The target is the cytotoxic translational repressor of a toxin-antitoxin stability system.

Target sequence: MYQVRYSKKAQKQIKKLDKSVQRFLFSWIDKHIDGSDNPRQFGKGLTGNHAREWRYRIGDYRLICDIEDDKLIILALEFGHRRDIYK

Starting nanobody, numbered sequentially along the chain: DVQLQASGGGSVQAGGSLRLSCVASQNISRFTTIGWYRQVPGSQRERVALIVLDFILYAGSVEGRFTISRDNAKNSIYLQMNNLKPEDSAVYYCRALDNSEYWGQGTQVTVSS

Structure prediction before any mutation:
């Protein structure tokens, strides 16, 4: 089962958001991807300079991850509003 | 490595209270996720309460009744359980997460009607 980890950058970005947004994010992660056997059931692979990254759509927010299949880790790299994250 | 030692379980009548403790062998401020899970035989472990990057999440069935907290000076994580119900009966496990995952050995909570 895959488990979610958080990069230092993602931690800083998340801590700046209202608590309601943090609750939404962490509830979504807990329900859909943390402990999952299929982390790619949701979301979409990125292209171009970010081709190794996976993006989840969480309402108006985007969670960018590196999925490390050999370690069963979903590493959260960035989190933010769709206007602020990889346009 | 990190060891987690859970305690504070026991038997109590419905409506009662218990306080679970989990003591870590290392500084708990290093973990990005700490919390409590519970398991009834034949079922998977379910989340009870988490602290993720200082944000607190509760399962809906325990919100308003349970309170998670931590004491960094004592390397301890607590779960205050109030207004206990028979359906809260389970083995309770503490969990800590950084680059690795650590689990306590569990402590049994039994709530009789």

All structures and binding outcomes here are computed predictions, and none has been measured.

## Mutant 1

In terms of predicted binding, Leu53Phe + Leu57Phe, both in CDR2, is an improvement over the starting design. Phe53 keeps the leucine's contacts with target Tyr6, Gln11 and Phe26 and adds Lys15. Phe57 extends from target Phe26 along the helix to Ser27 and Asp30. Nearby, binder Asp54 gains a salt bridge to target Lys19, while framework Glu63 loses one to Arg23. The broader rings probably cover this surface better, and the pair becomes the current lead.

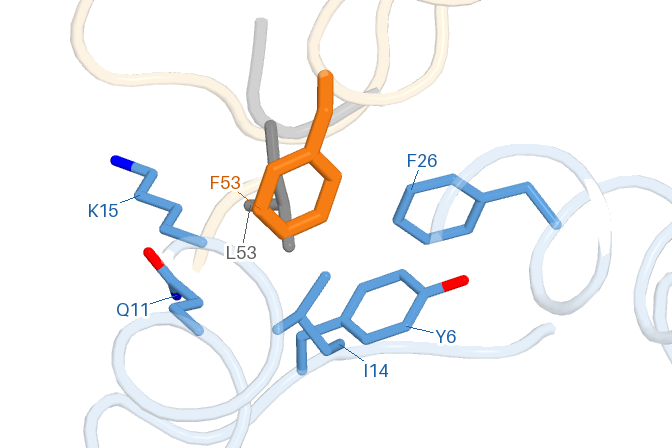
Leu53Phe beside target Tyr6, Gln11, Ile14, Lys15 and Phe26, with the old side chain gray, the new one orange and target residues blue. The close-ups each come from a single predicted structure, whose polar contacts are dashed; a bond that most other predictions lack is treated as absent in the text.

## Mutant 2

Per the model, Leu50His + Leu97Gln probably enhances recognition of the target. In CDR3, Gln97 still lies against target Arg5 but adds a hydrogen bond to the backbone of Val4, which a leucine side chain cannot make. His50 in CDR2, like the leucine before it, only grazes target Asp30 and Asp34. The new bond is a plausible cause, though neither mutation is tested alone. Both are carried forward.

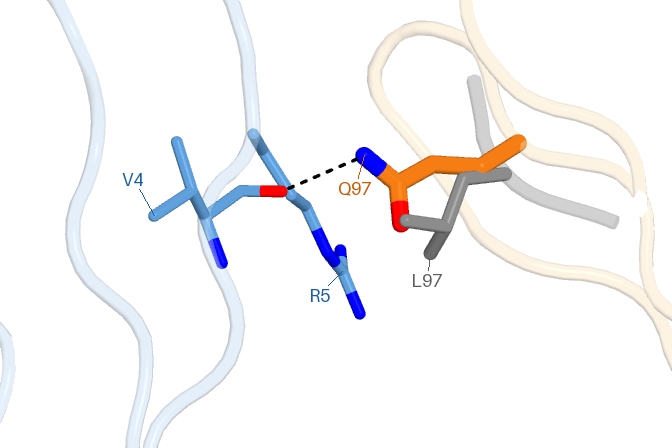
Leu97Gln with target Val4 and Arg5.

## Mutant 3

The predicted affinity of Thr32Ser + Arg95Phe is about that of the current lead. Ser32 in CDR1 keeps the contact with target Gln11. In CDR3, Phe95 gives up a hydrogen bond to target Gln3 but rests against Arg5, where the arginine faced a like charge. Binder Gln97 shifts its bond from the target backbone at Val4 to Tyr6. Gains and losses seem to cancel, and neither mutation is kept.

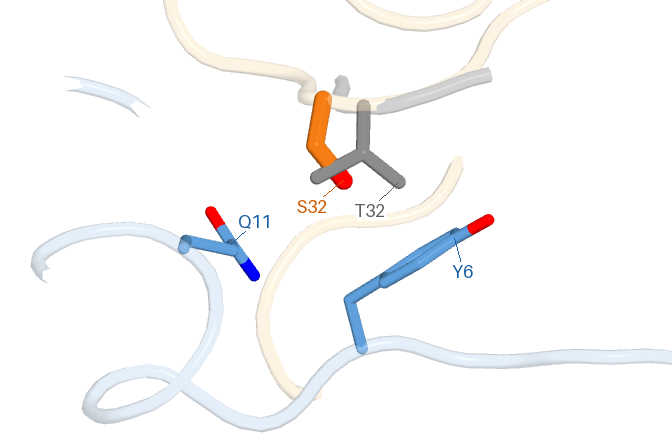
Thr32Ser with target Tyr6 and Gln11.

## Mutant 4

By the model's reckoning, Thr32Ile + Phe53Met is a weaker binder than the current lead. In the lead, Phe53 spans target Tyr6, Gln11, Ile14, Lys15 and Phe26, whereas methionine lets go of Tyr6 and Gln11. Ile32 touches both, apparently without compensating. Binder Arg95 also loses its bond to target Gln3, so the cost may be spread across the interface.

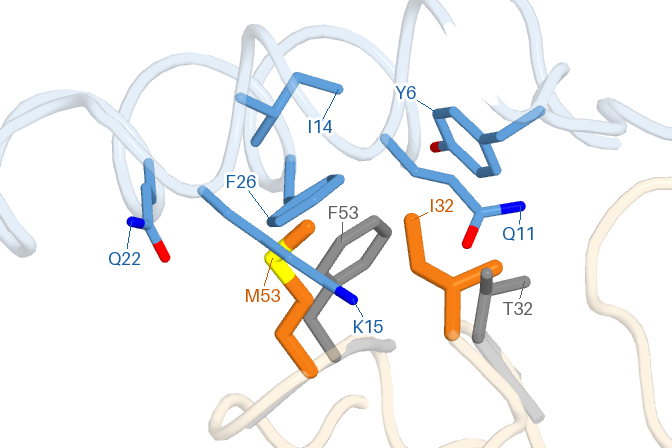
Phe53Met and Thr32Ile with target Tyr6, Gln11, Ile14, Lys15, Gln22 and Phe26.

## Mutant 5

The modelled complex with Gln97Phe holds together less tightly than that of the current lead. The ring still lies against target Arg5, but the hydrogen bond to the Val4 backbone is gone. Packing alone seems insufficient beside this strand, which offers polar partners.

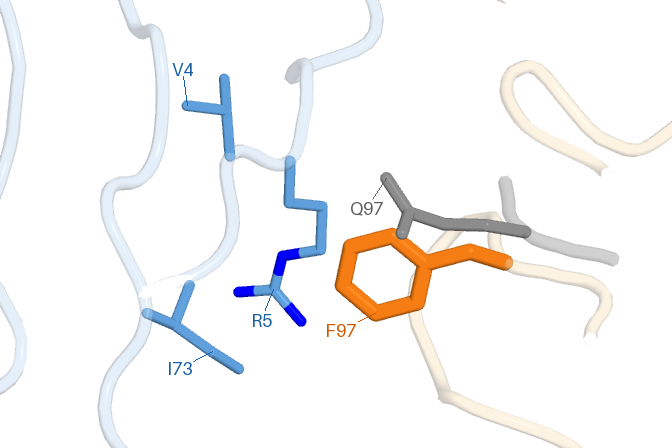
Gln97Phe with target Val4, Arg5 and Ile73.

## Mutant 6

The binder bearing Phe53Gln + Arg95Ile is expected to stick to the target far worse than the current lead. Gln53 retains only target Lys15 and Phe26. Ile95 loses the bond to target Gln3 and finds no steady partner, and binder Gln97 comes away from Val4 and Arg5. Both CDR2 and CDR3 lose their grip, so the blame cannot be divided.

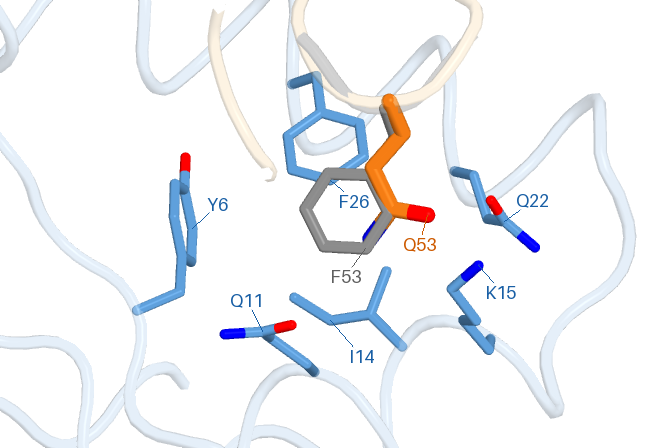
Phe53Gln with target Tyr6, Gln11, Ile14, Lys15, Gln22 and Phe26.

## Mutant 7

For predicted binding, the reversion Phe53Leu is a large step backward from the current lead. Leucine here reaches target Lys15 and Phe26 but not Tyr6, Gln11 or Ile14, and binder Phe57 slips off Asp30. This single mutation suggests that hydrophobicity is not enough: the site seems to need a broad, flat ring bridging the target's strand and helices.

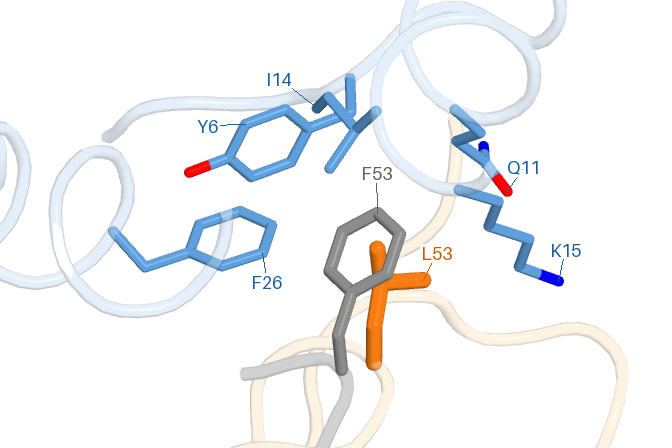
Phe53Leu with target Tyr6, Gln11, Ile14, Lys15 and Phe26.

## Mutant 8

According to the model, Asp54Pro + Asp98Tyr probably impairs recognition severely. In the lead, Asp54 pairs with target Lys19, while Asp98 in CDR3 only brushes Arg5. The mutant cannot be placed reliably on the target, so there are no new contacts to read. Proline removes a charge and may distort CDR2, but the tyrosine could also be responsible.

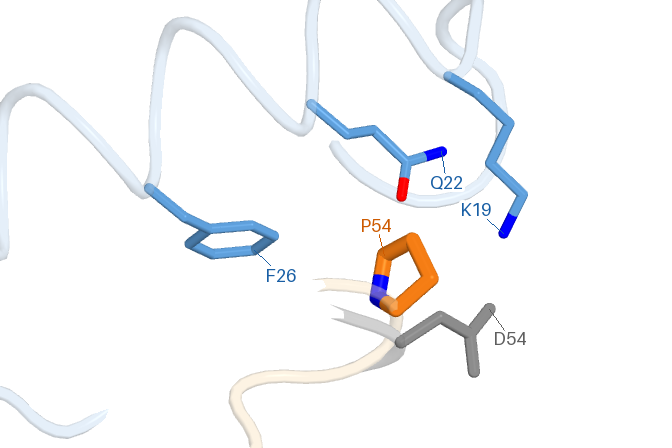
Asp54Pro, laid onto the earlier design's pose, with target Lys19, Gln22 and Phe26.

## Mutant 9

With Phe57Ile, computed affinity falls. Isoleucine keeps target Phe26 and Asp30 but loses Ser27. A shorter, branched side chain probably covers this face of the helix less completely than the ring.

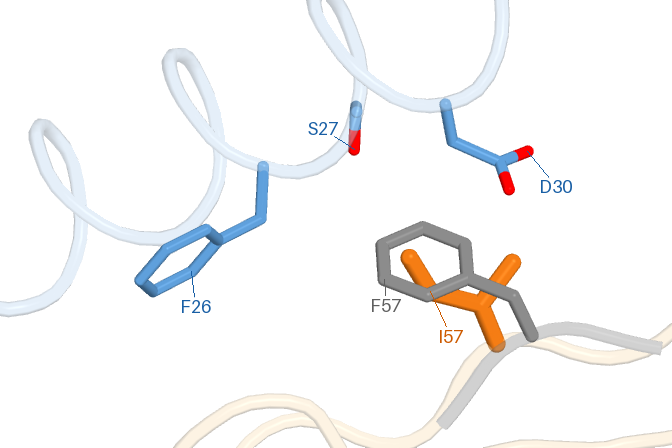
Phe57Ile with target Phe26, Ser27 and Asp30.

## Mutant 10

The model rates Ile56Pro a stronger binder than the current lead. Neither residue at this CDR2 position makes lasting contact with the target, so contacts do not explain the gain. Proline may steady the backbone between binder Phe55 and Phe57, though that is conjecture. It joins the current lead.

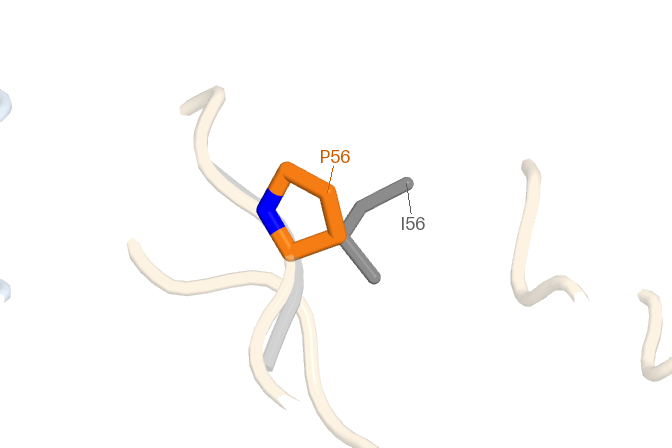
Ile56Pro, with no target residue close enough to be drawn.

## Mutant 11

The complex with Thr32Ser + Phe57Leu is predicted to be much looser than that of the current lead. Ser32 no longer holds target Gln11, and Leu57, like isoleucine, keeps Phe26 and Asp30 but misses Ser27. Serine was tolerated in mutant 3, which casts suspicion on the lost ring, but here it loses its own contact and may share the cost.

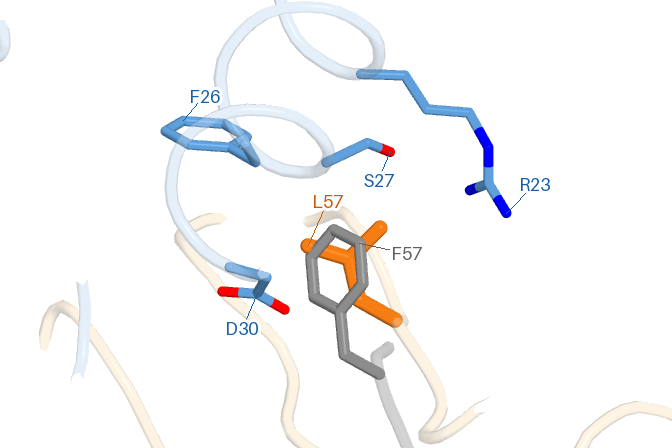
Phe57Leu with target Arg23, Phe26, Ser27 and Asp30.

## Mutant 12

The binder bearing Asp54Glu is expected to stick about as well as the current lead. Glutamate preserves the salt bridge to target Lys19 and adds some packing against it, to no evident benefit. Either length of acid seems able to meet the flexible lysine, and Asp54 stays.

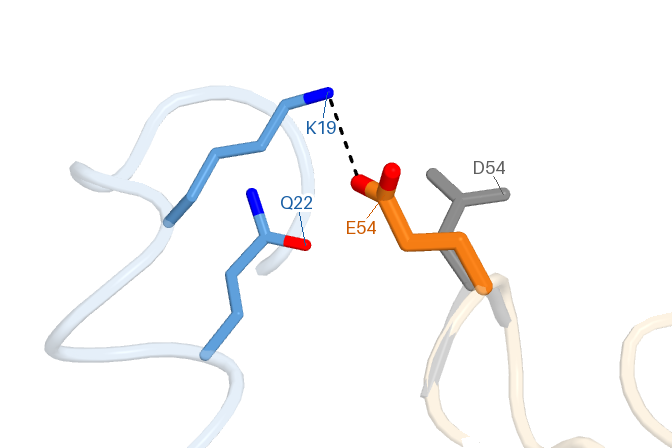
Asp54Glu with target Lys19 and Gln22.

## Mutant 13

In predicted binding, Arg95Lys is neither a gain nor a loss. Lysine keeps the hydrogen bond to target Gln3, and its charge no longer sits close to Arg5. Any relief of repulsion is apparently too small to register, so Arg95 remains.

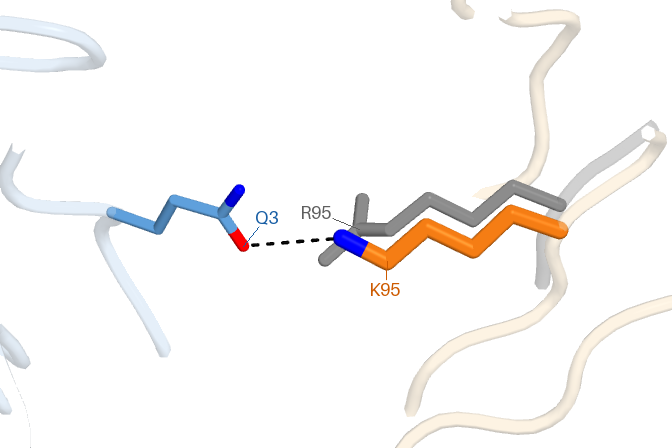
Arg95Lys with target Gln3.

## Mutant 14

Per the model, Thr32Asn probably weakens recognition of the target. Threonine rests against target Gln11, whereas asparagine only skims it and Tyr6. The more polar amide seems to give up a snug contact without earning a hydrogen bond.

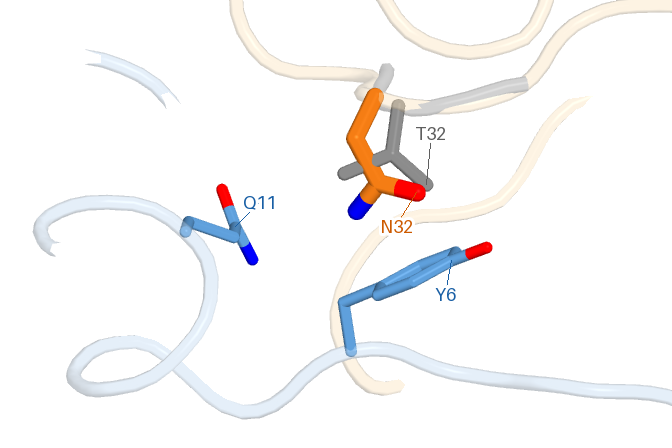
Thr32Asn with target Tyr6 and Gln11.

## Mutant 15

With Gln97Asp, predicted affinity is maintained. Aspartate trades the bond to the target's Val4 backbone and the packing on Arg5 for a salt bridge to Arg5. Taken with Gln97Phe, this suggests that the position needs a polar interaction with the strand, and that either kind will do. The current lead keeps Gln97.

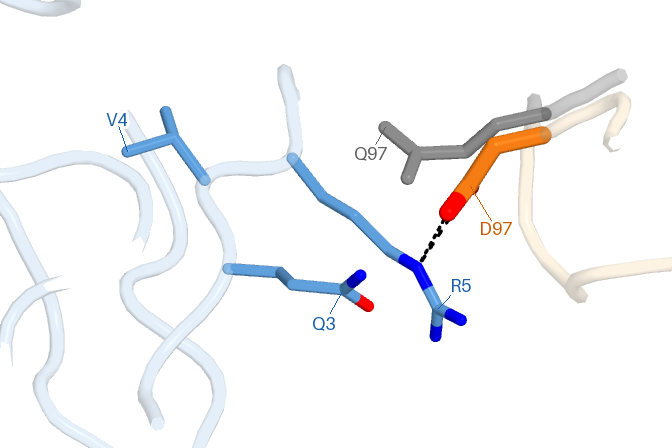
Gln97Asp with target Gln3, Val4 and Arg5.

## Mutant 16

By the model's estimate, Phe53Ile + Arg95Glu is a far weaker binder than the current lead. Ile53, like leucine and glutamine, holds only target Lys15 and Phe26. Glu95 loses the bond to target Gln3 and forms no stable pair with Arg5. Hydrogen bonds present in the lead also disappear, from binder His50 to Asp30, Gln97 to Val4 and the Asn99 backbone to Arg5. Losing the ring could account for the drop, leaving the glutamate's role uncertain.

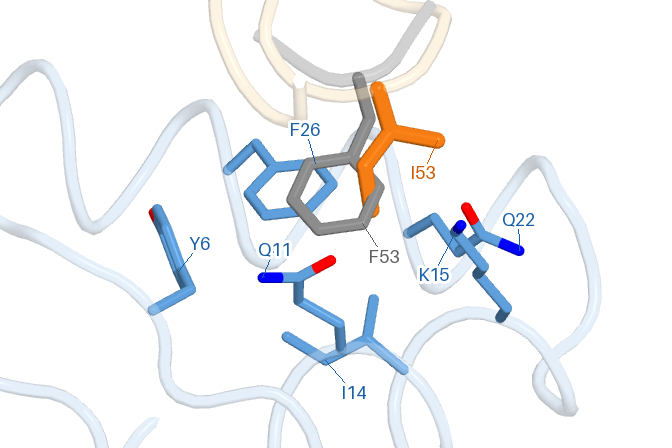
Phe53Ile with target Tyr6, Gln11, Ile14, Lys15, Gln22 and Phe26.

## Mutant 17

The modelled complex with Val52Leu + Phe55Trp, both in CDR2, is less tight than that of the current lead. Leu52 keeps target Phe26 but loses Tyr6. Trp55 meets the same target residues as phenylalanine: Lys19, Gln22, Arg23 and Phe26. The extra bulk brings no new partners and may disturb the fit, though either mutation could be the cause.

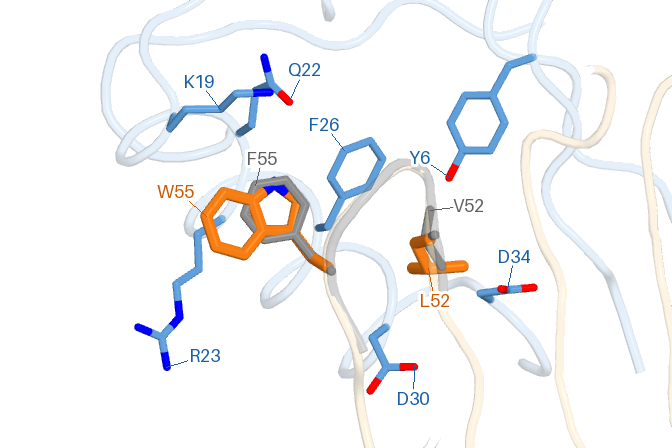
Phe55Trp and Val52Leu with target Tyr6, Lys19, Gln22, Arg23, Phe26, Asp30 and Asp34.

## What the predictions favor

The best design is mutant 10, which carries Leu50His + Leu53Phe + Ile56Pro + Leu57Phe + Leu97Gln. It is predicted to bind far better than the starting nanobody, with a confidently modelled interface.

Final sequence: DVQLQASGGGSVQAGGSLRLSCVASQNISRFTTIGWYRQVPGSQRERVAHIVFDFPFYAGSVEGRFTISRDNAKNSIYLQMNNLKPEDSAVYYCRAQDNSEYWGQGTQVTVSS

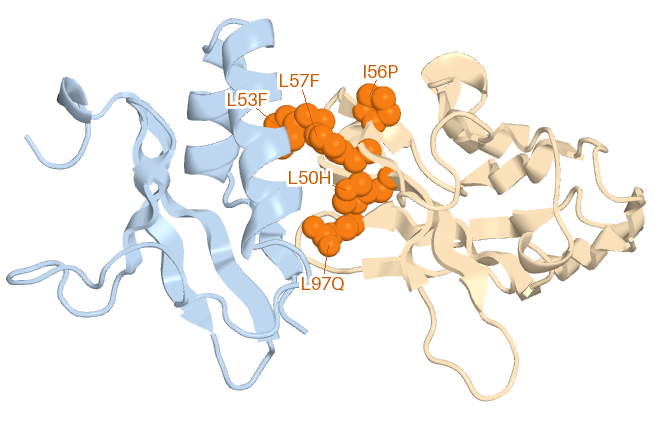
The final complex, with the target pale blue, the binder pale orange and side chains that differ from the start as orange spheres.

The predictions favor a hydrophobic CDR2 gathered around target Phe26, made of binder Val52, Phe53, Phe55 and Phe57. The evidence is strongest for phenylalanine at 53, which also reaches target Tyr6, Gln11, Ile14 and Lys15, and next for phenylalanine at 57, along Ser27 and Asp30. Proline is preferred to isoleucine at 56, and threonine at 32 suits target Gln11.

Around this core, the modelled interface is polar. Either acid at binder position 54 pairs with target Lys19, binder His50 bonds to Asp30, and framework Arg47 pairs with Asp30 and Asp34. Along the target strand, binder position 97 takes glutamine or aspartate, while 95 is more permissive, accepting arginine, lysine and, alongside Thr32Ser, phenylalanine.

The predictions argue against replacing the binder's rings at 53 or 57 with non-aromatic side chains, and against phenylalanine at 97 or asparagine at 32. They also disfavor enlarging 52 and 55 together, and combining proline at 54 with tyrosine at 98.